# A three-helix minibinder against a Pseudomonas c-type cytochrome

## The starting design

The starting design is a 64-residue, three-helix minibinder set against a c-type cytochrome from an unclassified Pseudomonas.

Target sequence: MWNKFAYACLLAGLGLLATAPAQAQVDGPALYRQHCAKCHGDDGRANNMRGRLLFAQDLGDAKWQEHTSDAEILAAIRNGARMMSGYASKLNLEQQQALVREVRGLRQP

Starting binder: MSEKREKYMERIYNYYISAFENGKVSADELAELFAELYEDYKNDGQDDKARFFKELKKEFEKRA

This is the structural model for those sequences.
């Protein structure tokens, strides 16, 4: 009983293109409207009654934008701050990073 | 614990009292806002904040 060489030409014919779930894009504007605009306003200026009552940050303020890092914005989204709820258990990291980009887009001239 | 919370709640209290006394908001508007905040914090599991706004809601319903 001798082991023979078994030559199997496996055609790894995966004719399937790797189709990433391309439809899983994060909608930063929708996330902002759902979670943030209630206090910060659609324009990020926190001029609505709820935002003023809770001392929500004016996200459009140019000095605040200049002196606040992306990491600090991300930390506030993840952990909350004072009256602001944290989202670390409710949003994944990609969603949280999309919100950081959305906040940066609210800067006023 | 309660000192830090009291100071922040005092700042909120002073803000809405000033707005109410200066005619910027009505008692009905405040009661509605506090009811919304109560529900949001209750649903978020933040019971201390929810209780704070529940009591404020009751106070301003009496004034309406």
């Amino acid at each position: 009983m001798w082991n023979k060489f078994a030559y199997a030409c496996l055609l790894a014919g995966l004719g399937l293109l790797a189709t990433a779930p391309a439809q899983a894009q994060v909608d930063g504007p929708a996330l902002y409207r759902q979670h943030c605009a209630k206090c910060h306003g659609d324009d990020g200026r926190a001029n609505n009654m709820r935002g003023r009552l809770l001392f929500a940050q004016d996200l459009g303020d140019a000095k605040w934008q200049e002196h606040t890092s992306d990491a600090e914005i991300l930390a506030a989204i993840r952990n909350g701050a004072r009256m602001m709820s944290g989202y670390a258990s409710k949003l994944n990291l990609e969603q949280q990073q999309a919100l950081v980009r959305e906040v940066r887009g609210l800067r006023q001239p | 614990m309660s000192e830090k919370r009291e100071k922040y709640m005092e700042r909120i209290y002073n803000y809405y009292i000033s707005a109410f006394e200066n005619g910027k908001v009505s008692a009905d508007e405040l009661a509605e806002l506090f009811a919304e905040l109560y529900e949001d914090y209750k649903n978020d599991g933040q019971d201390d904040k929810a209780r704070f706004f529940k009591e404020l809601k009751k106070e301003f319903e009496k004034r309406a």

Every structure and binding outcome here comes from computation, not experiment.

Binder helix 1 lays Tyr8, Arg11, Ile12, Tyr15 and Tyr16 across the target's Arg52, Leu53, Phe55, Arg82 and Met83. From helix 2, Leu33 and Leu37 rest on the target's Arg50, Asp40 forms salt bridges with its Lys38 and Arg50, and Tyr41 hydrogen-bonds to its Met83 backbone. Helix 3 meets that methionine through Lys49 and Phe53.

Each candidate carries one or more swaps and is compared with the template, the best design so far. Swaps are always in the binder.

## Around the target's Arg50 and Met83

With methionine in place of Glu36, the first candidate is predicted to lose affinity. Glu36 only grazes the target's Arg50, and the variant has no reliable pose. Losing a negative charge near the arginine may matter, but so faint a contact explains little.

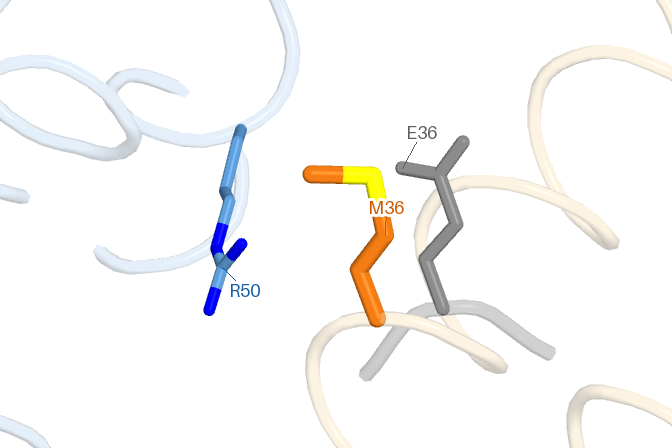
Methionine replaces Glu36 near the target's Arg50, with the old side chain gray, the new one orange and target residues blue. In every panel, a dashed line is a polar contact in that particular model; the text goes by what most predictions agree on, which may be fewer bonds.

With alanine in place of Tyr8, predicted recognition is poorer. The tyrosine lies against the target's Arg82 and Met83, which alanine hardly reaches. In this pose, the ring seems to supply useful packing.

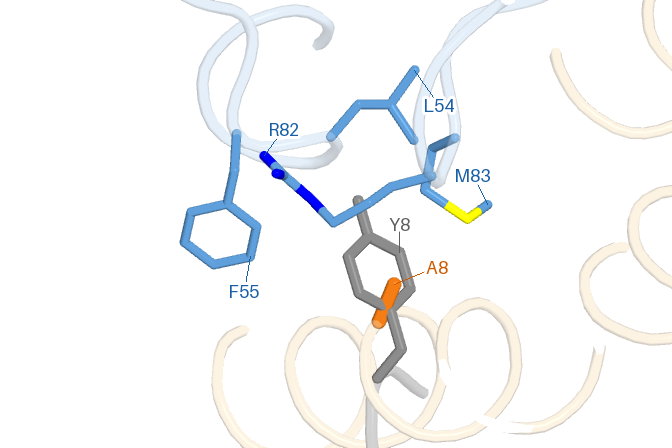
Alanine replaces Tyr8 beside the target's Leu54, Phe55, Arg82 and Met83.

Scoring tryptophan in place of Lys49 suggests poorer binding. Both side chains contact the target's Met83. However, binder Leu33 loses the target's Met49 and Leu53 while binder Tyr8 gains its Phe55, so the bulky ring may tilt the binder.

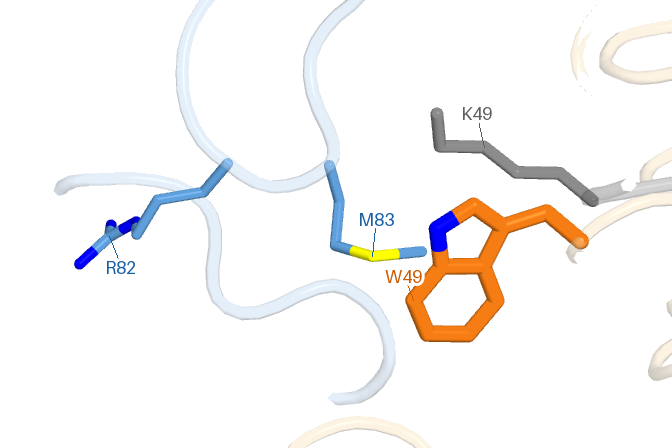
Tryptophan replaces Lys49 near the target's Arg82 and Met83.

Glycine in place of Asp44 is expected to lower affinity. The aspartate hydrogen-bonds to the target's Ser85 and pairs with its Lys90, whereas the variant has no dependable pose. Removing those contacts while loosening the end of helix 2 could be responsible.

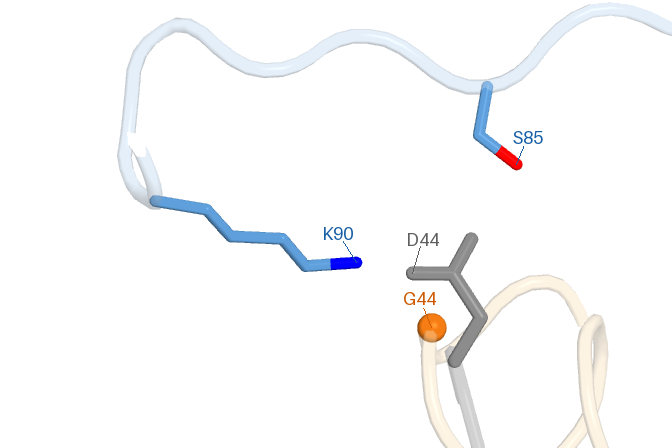
Glycine replaces Asp44 beside the target's Ser85 and Lys90.

With leucine in place of Phe34, phenylalanine in place of Tyr41 and arginine in place of Lys49, modelled recognition is poorer. Originally Phe34 brushes the target's Leu53 and the other two contact its Met83; now no pose is convincing. Phenylalanine lacks the hydroxyl that bonds to the Met83 backbone, a plausible but unisolated cause.

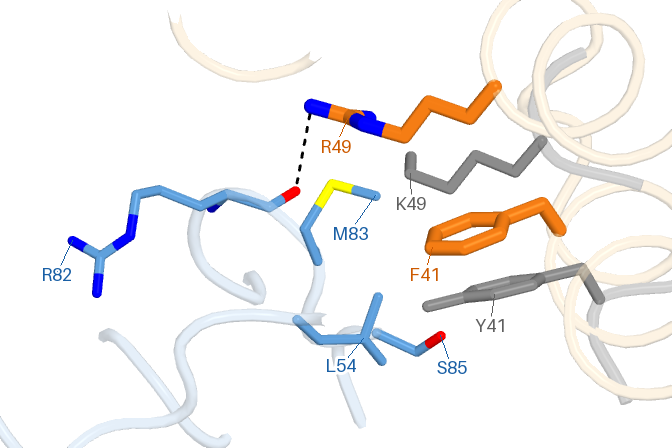
Arginine replaces Lys49 and phenylalanine replaces Tyr41 near the target's Leu54, Arg82, Met83 and Ser85.

Scoring glutamate in place of Arg11, glycine in place of Asp40 and tyrosine in place of Phe53 suggests far poorer binding, with no settled pose. Glycine cannot form the salt bridges to the target's Lys38 and Arg50. The other swaps alter residues lying on its Phe55 and Met83, so any of the three may contribute.

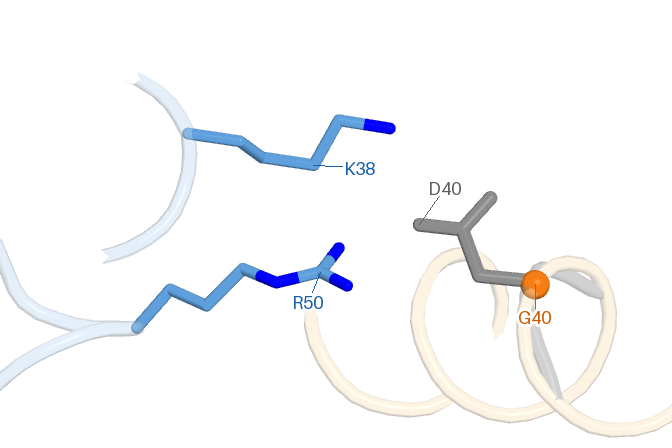
Glycine replaces Asp40 by the target's Lys38 and Arg50, with the variant laid onto the earlier design's pose.

The candidate with glutamate in place of Val25 is predicted to lose affinity. This loop position still touches the target's Met49, but a carboxylate probably suits that nonpolar neighbor less well. Binder Glu36 gains a salt bridge to the target's Arg50, while binder Tyr15 loses its contact with the target's Arg52.

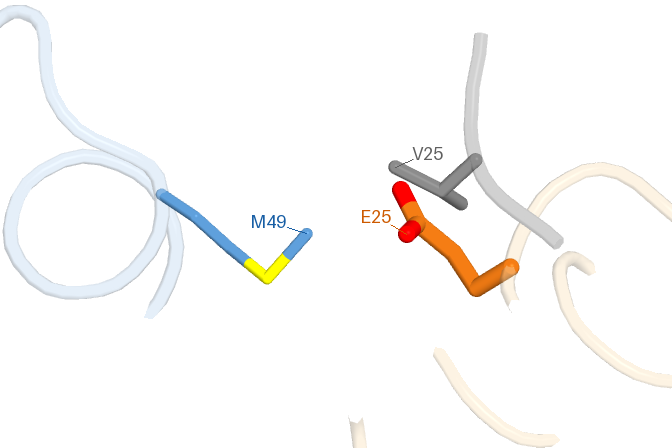
Glutamate replaces Val25 next to the target's Met49.

## Along the target's Leu53 and Phe55

With aspartate in place of both Arg11 and Tyr15, and valine in place of Tyr41, predicted recognition is far poorer. The original residues cover the target's Phe55, Arg52, Leu53 and Met83, and the variant finds no reliable pose. Short acids beside largely nonpolar surface and the lost Tyr41 hydrogen bond are both plausible causes.

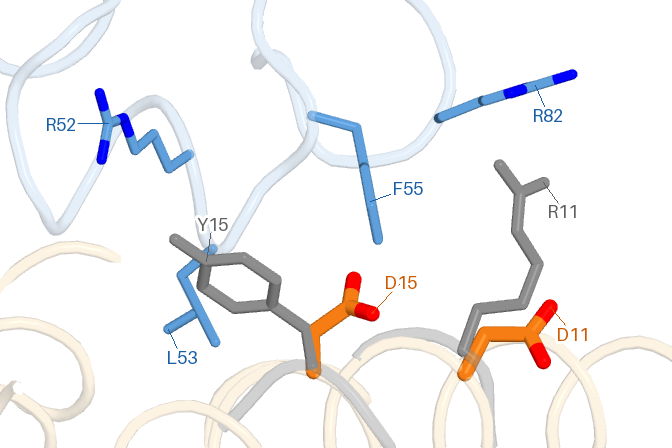
Aspartates replace Tyr15 and Arg11 near the target's Arg52, Leu53, Phe55 and Arg82, with the variant laid onto the earlier design's pose.

Scoring glutamate in place of Lys4, glycine in place of Leu33 and methionine in place of Asp44 suggests better binding, and this candidate becomes the template. Position 4 has no steady contact either way. Gly33 retains only a trace of the leucine's packing, and Met44 gives up the polar contacts with the target's Ser85 and Lys90, so these are evidently dispensable here.

Helix 1 also changes its contacts. Tyr8 now lies on the target's Phe55 and bonds to its backbone, and Met9 reaches the target's Met83, while Ile12 and Tyr15 shed some packing. The binder appears to reseat itself, though no single swap can take the credit.

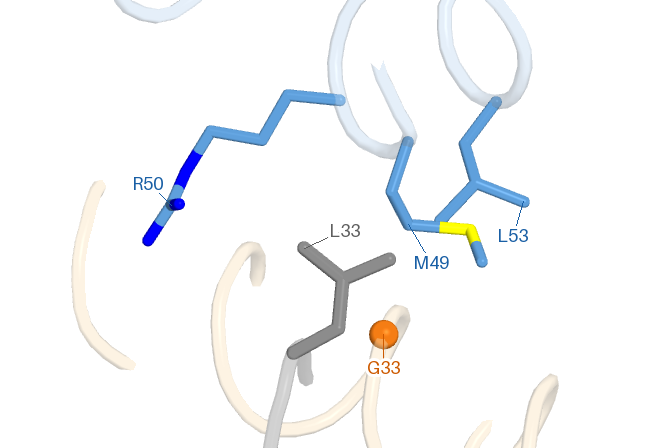
Glycine replaces Leu33 beside the target's Met49, Arg50 and Leu53.

Histidine in place of Arg11 is expected to leave affinity about the same. Both residues just skim the target's Phe55, and binder Lys49 gains a hydrogen bond to the target's Met83 backbone. The arginine seems unnecessary, but the template stays unchanged.

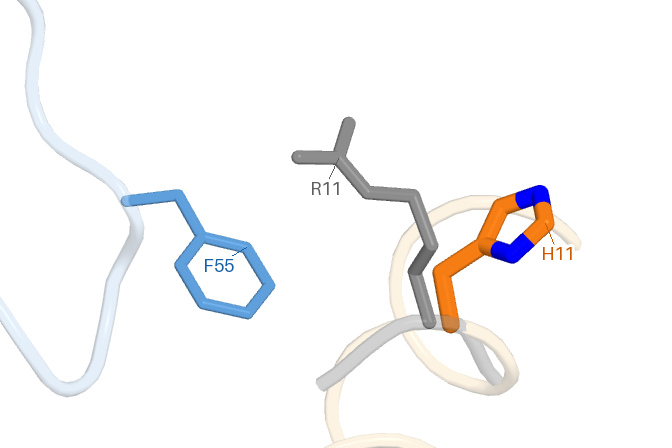
Histidine replaces Arg11 near the target's Phe55.

With valine in place of Arg11, modelled recognition is far poorer and no dependable pose emerges. The arginine's faint contact with the target's Phe55 does not explain so large a drop. Valine's branched side chain may sit less comfortably in the helix than arginine or histidine.

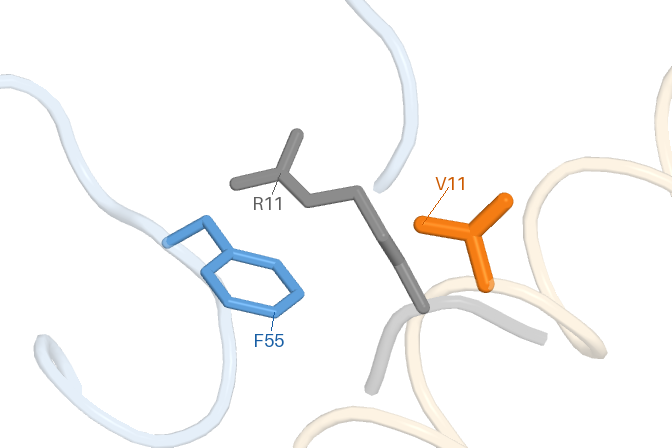
Valine replaces Arg11 near the target's Phe55.

Scoring glutamate in place of Tyr16 suggests poorer binding. In the template, the tyrosine bonds to the backbone of the target's Arg52 and Leu53 and lies against its Leu53 and Phe55. Glutamate gains a salt bridge to that arginine but loses the backbone bonds and the phenylalanine contact, and binder Tyr8 shifts toward the target's Leu53. An aromatic ring seems worth more here than a charge pair.

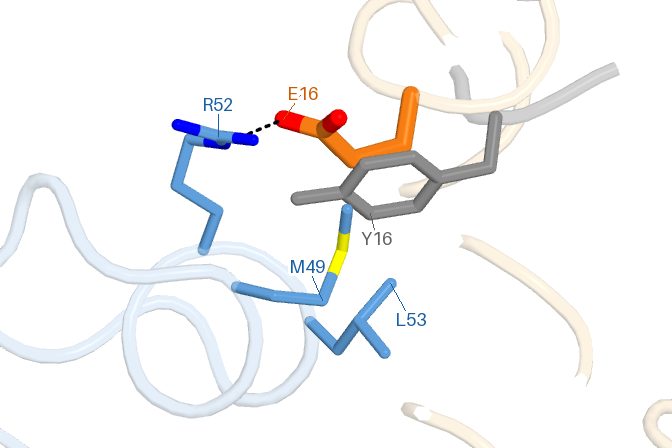
Glutamate replaces Tyr16 near the target's Met49, Arg52 and Leu53, with the old binder laid onto the new pose.

With tryptophan in place of both Met9 and Asp40, and methionine in place of Phe53, the candidate is predicted to lose much affinity. No pose is convincing. The swaps remove the acid facing the target's Lys38 and Arg50 and alter the packing on its Met83 and Leu54, and their effects cannot be separated.

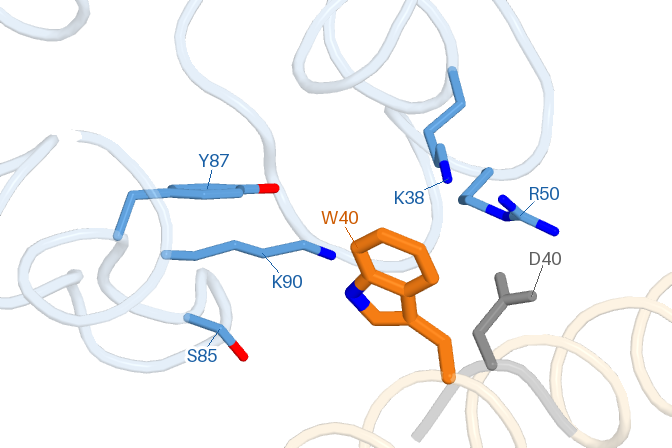
Tryptophan replaces Asp40 among the target's Lys38, Arg50, Ser85, Tyr87 and Lys90.

## Across the site, from the target's Met49 to its Ser85

With methionine in place of Glu36, now on the Gly33 template, predicted recognition is better, and the swap is kept. The glutamate's salt bridge to the target's Arg50 gives way to packing on both Arg50 and Met49. This swap scores worse on the starting design, so context matters: methionine may cover surface that binder Leu33 has vacated.

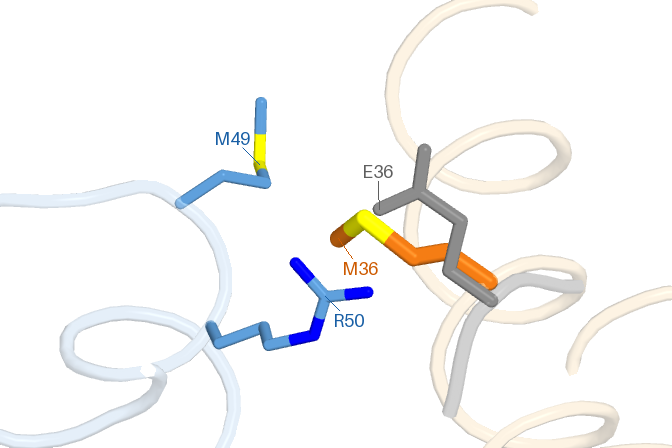
Methionine replaces Glu36 beside the target's Met49 and Arg50.

Scoring tryptophan in place of Tyr16 suggests better binding, and the template takes it up. Contact with the target's Leu53 and Phe55 persists, while the backbone hydrogen bond moves from its Arg52 to its Leu53. The larger ring plausibly covers this nonpolar patch better while still donating a hydrogen bond, which glutamate cannot do.

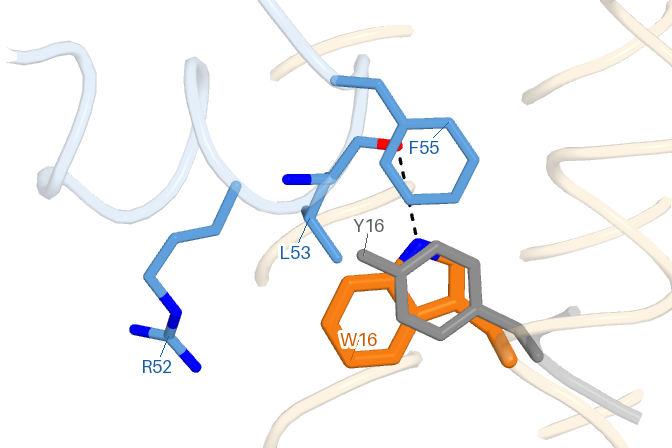
Tryptophan replaces Tyr16 by the target's Arg52, Leu53 and Phe55.

The candidate with histidine in place of Tyr15 is expected to have about the template's affinity. Either ring rests on the target's Phe55, so the smaller one seems sufficient. Tyr15 stays.

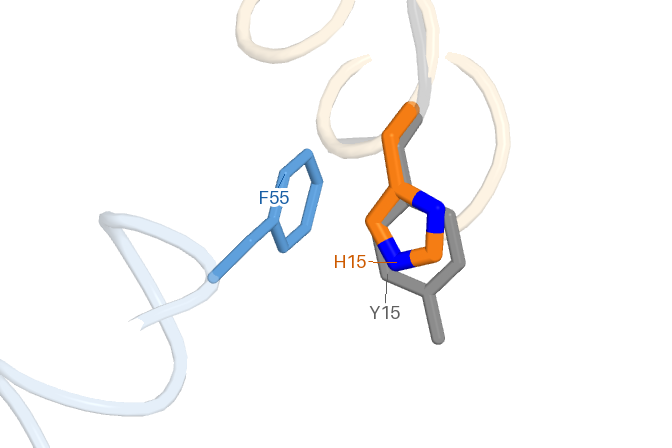
Histidine replaces Tyr15 against the target's Phe55.

With alanine in place of Tyr8 on the Trp16 template, modelled recognition is better, and the swap carries forward. Alanine forfeits the backbone bonds to the target's Leu54 and Phe55, and both it and binder Trp16 lose packing on that phenylalanine. Yet it sits against the target's Arg82 and Met83, which it hardly reaches in the starting design, and binder Glu4 now meets that arginine. A small residue may let the reseated helix approach more closely.

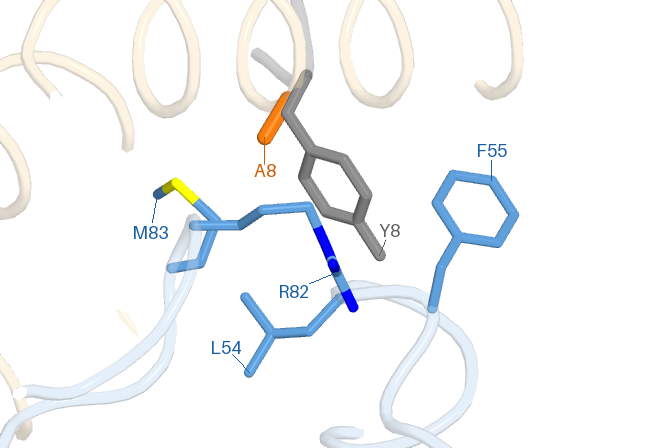
Alanine replaces Tyr8 beside the target's Leu54, Phe55, Arg82 and Met83.

Scoring leucine in place of Arg63 suggests essentially unchanged binding. Neither residue makes steady contact with the target from the end of helix 3, and the template keeps its arginine.

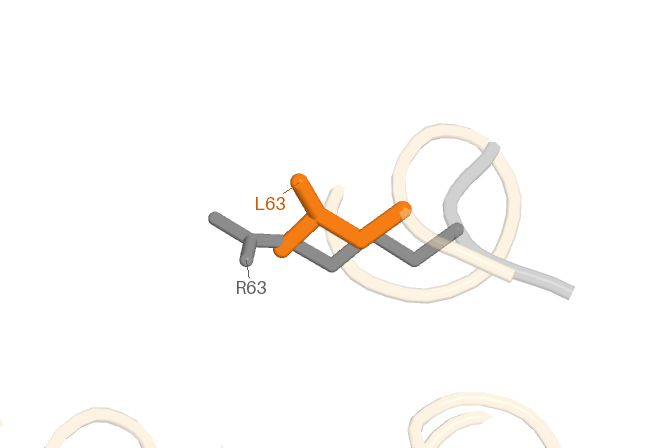
Leucine replaces Arg63, with no target residue close enough to be drawn.

With histidine in place of Arg11, glutamate in place of Gln46 and isoleucine in place of Phe60, the candidate is predicted to gain affinity, and all three swaps are kept. Position 11 still lies on the target's Phe55, position 46 still bonds to its Ser85, and position 60 has no steady contact. Binder Glu4 adds the target's Ala81, and binder Trp16 regains the target's Phe55. His11 alone is neutral on an earlier template, and the source of this gain is unresolved.

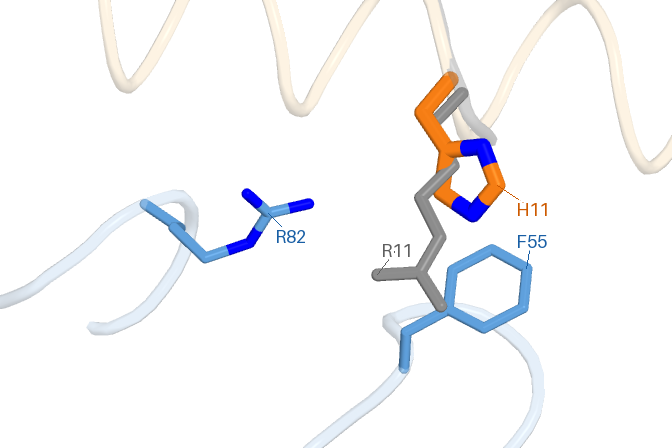
Histidine replaces Arg11 near the target's Phe55 and Arg82.

## The resulting interface

That candidate is the best overall, with a confidently modelled interface and far better predicted binding than the start. Its new residues are Glu4, Ala8, His11, Trp16, Gly33, Met36, Met44, Glu46 and Ile60.

Final binder: MSEEREKAMEHIYNYWISAFENGKVSADELAEGFAMLYEDYKNMGEDDKARFFKELKKEIEKRA

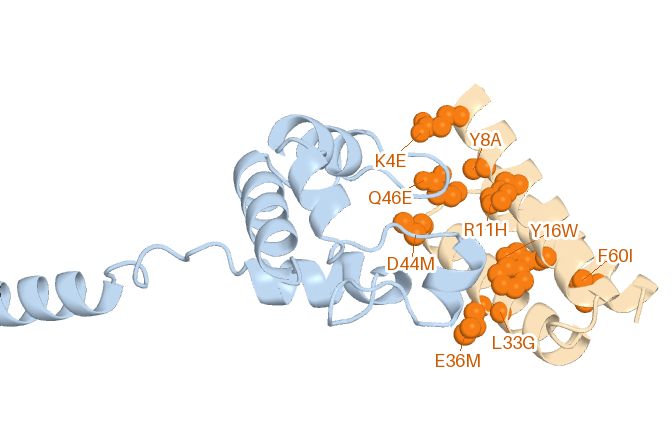
The final complex shows the target in pale blue and the binder in pale orange, with side chains that differ from the start as orange spheres.

## What this target wants

The predictions favor nonpolar cover for the target's Leu53, Leu54, Phe55 and Met83. Binder position 16 does best with a large aromatic hydrogen-bond donor, position 15 accepts tyrosine or histidine, and position 11 accepts arginine or histidine. Met9, Ile12, Phe34, Leu37, Lys49 and Phe53 complete the packing.

The modelled polar anchors are binder Asp40, facing the target's Lys38 and Arg50, Tyr41, bonded to its Met83 backbone, and position 46, bonded to its Ser85. Every candidate that replaces Asp40 or Tyr41 scores worse, though always alongside other swaps. Alanine at 8 and methionine at 36 are favored only on the later templates, so their value depends on the surrounding design.

The predictions argue against valine at binder position 11, glutamate at 16 or 25, glycine at 44 and tryptophan at 49. Although the site is rich in arginine and lysine, a new salt bridge does not appear to repay lost nonpolar packing.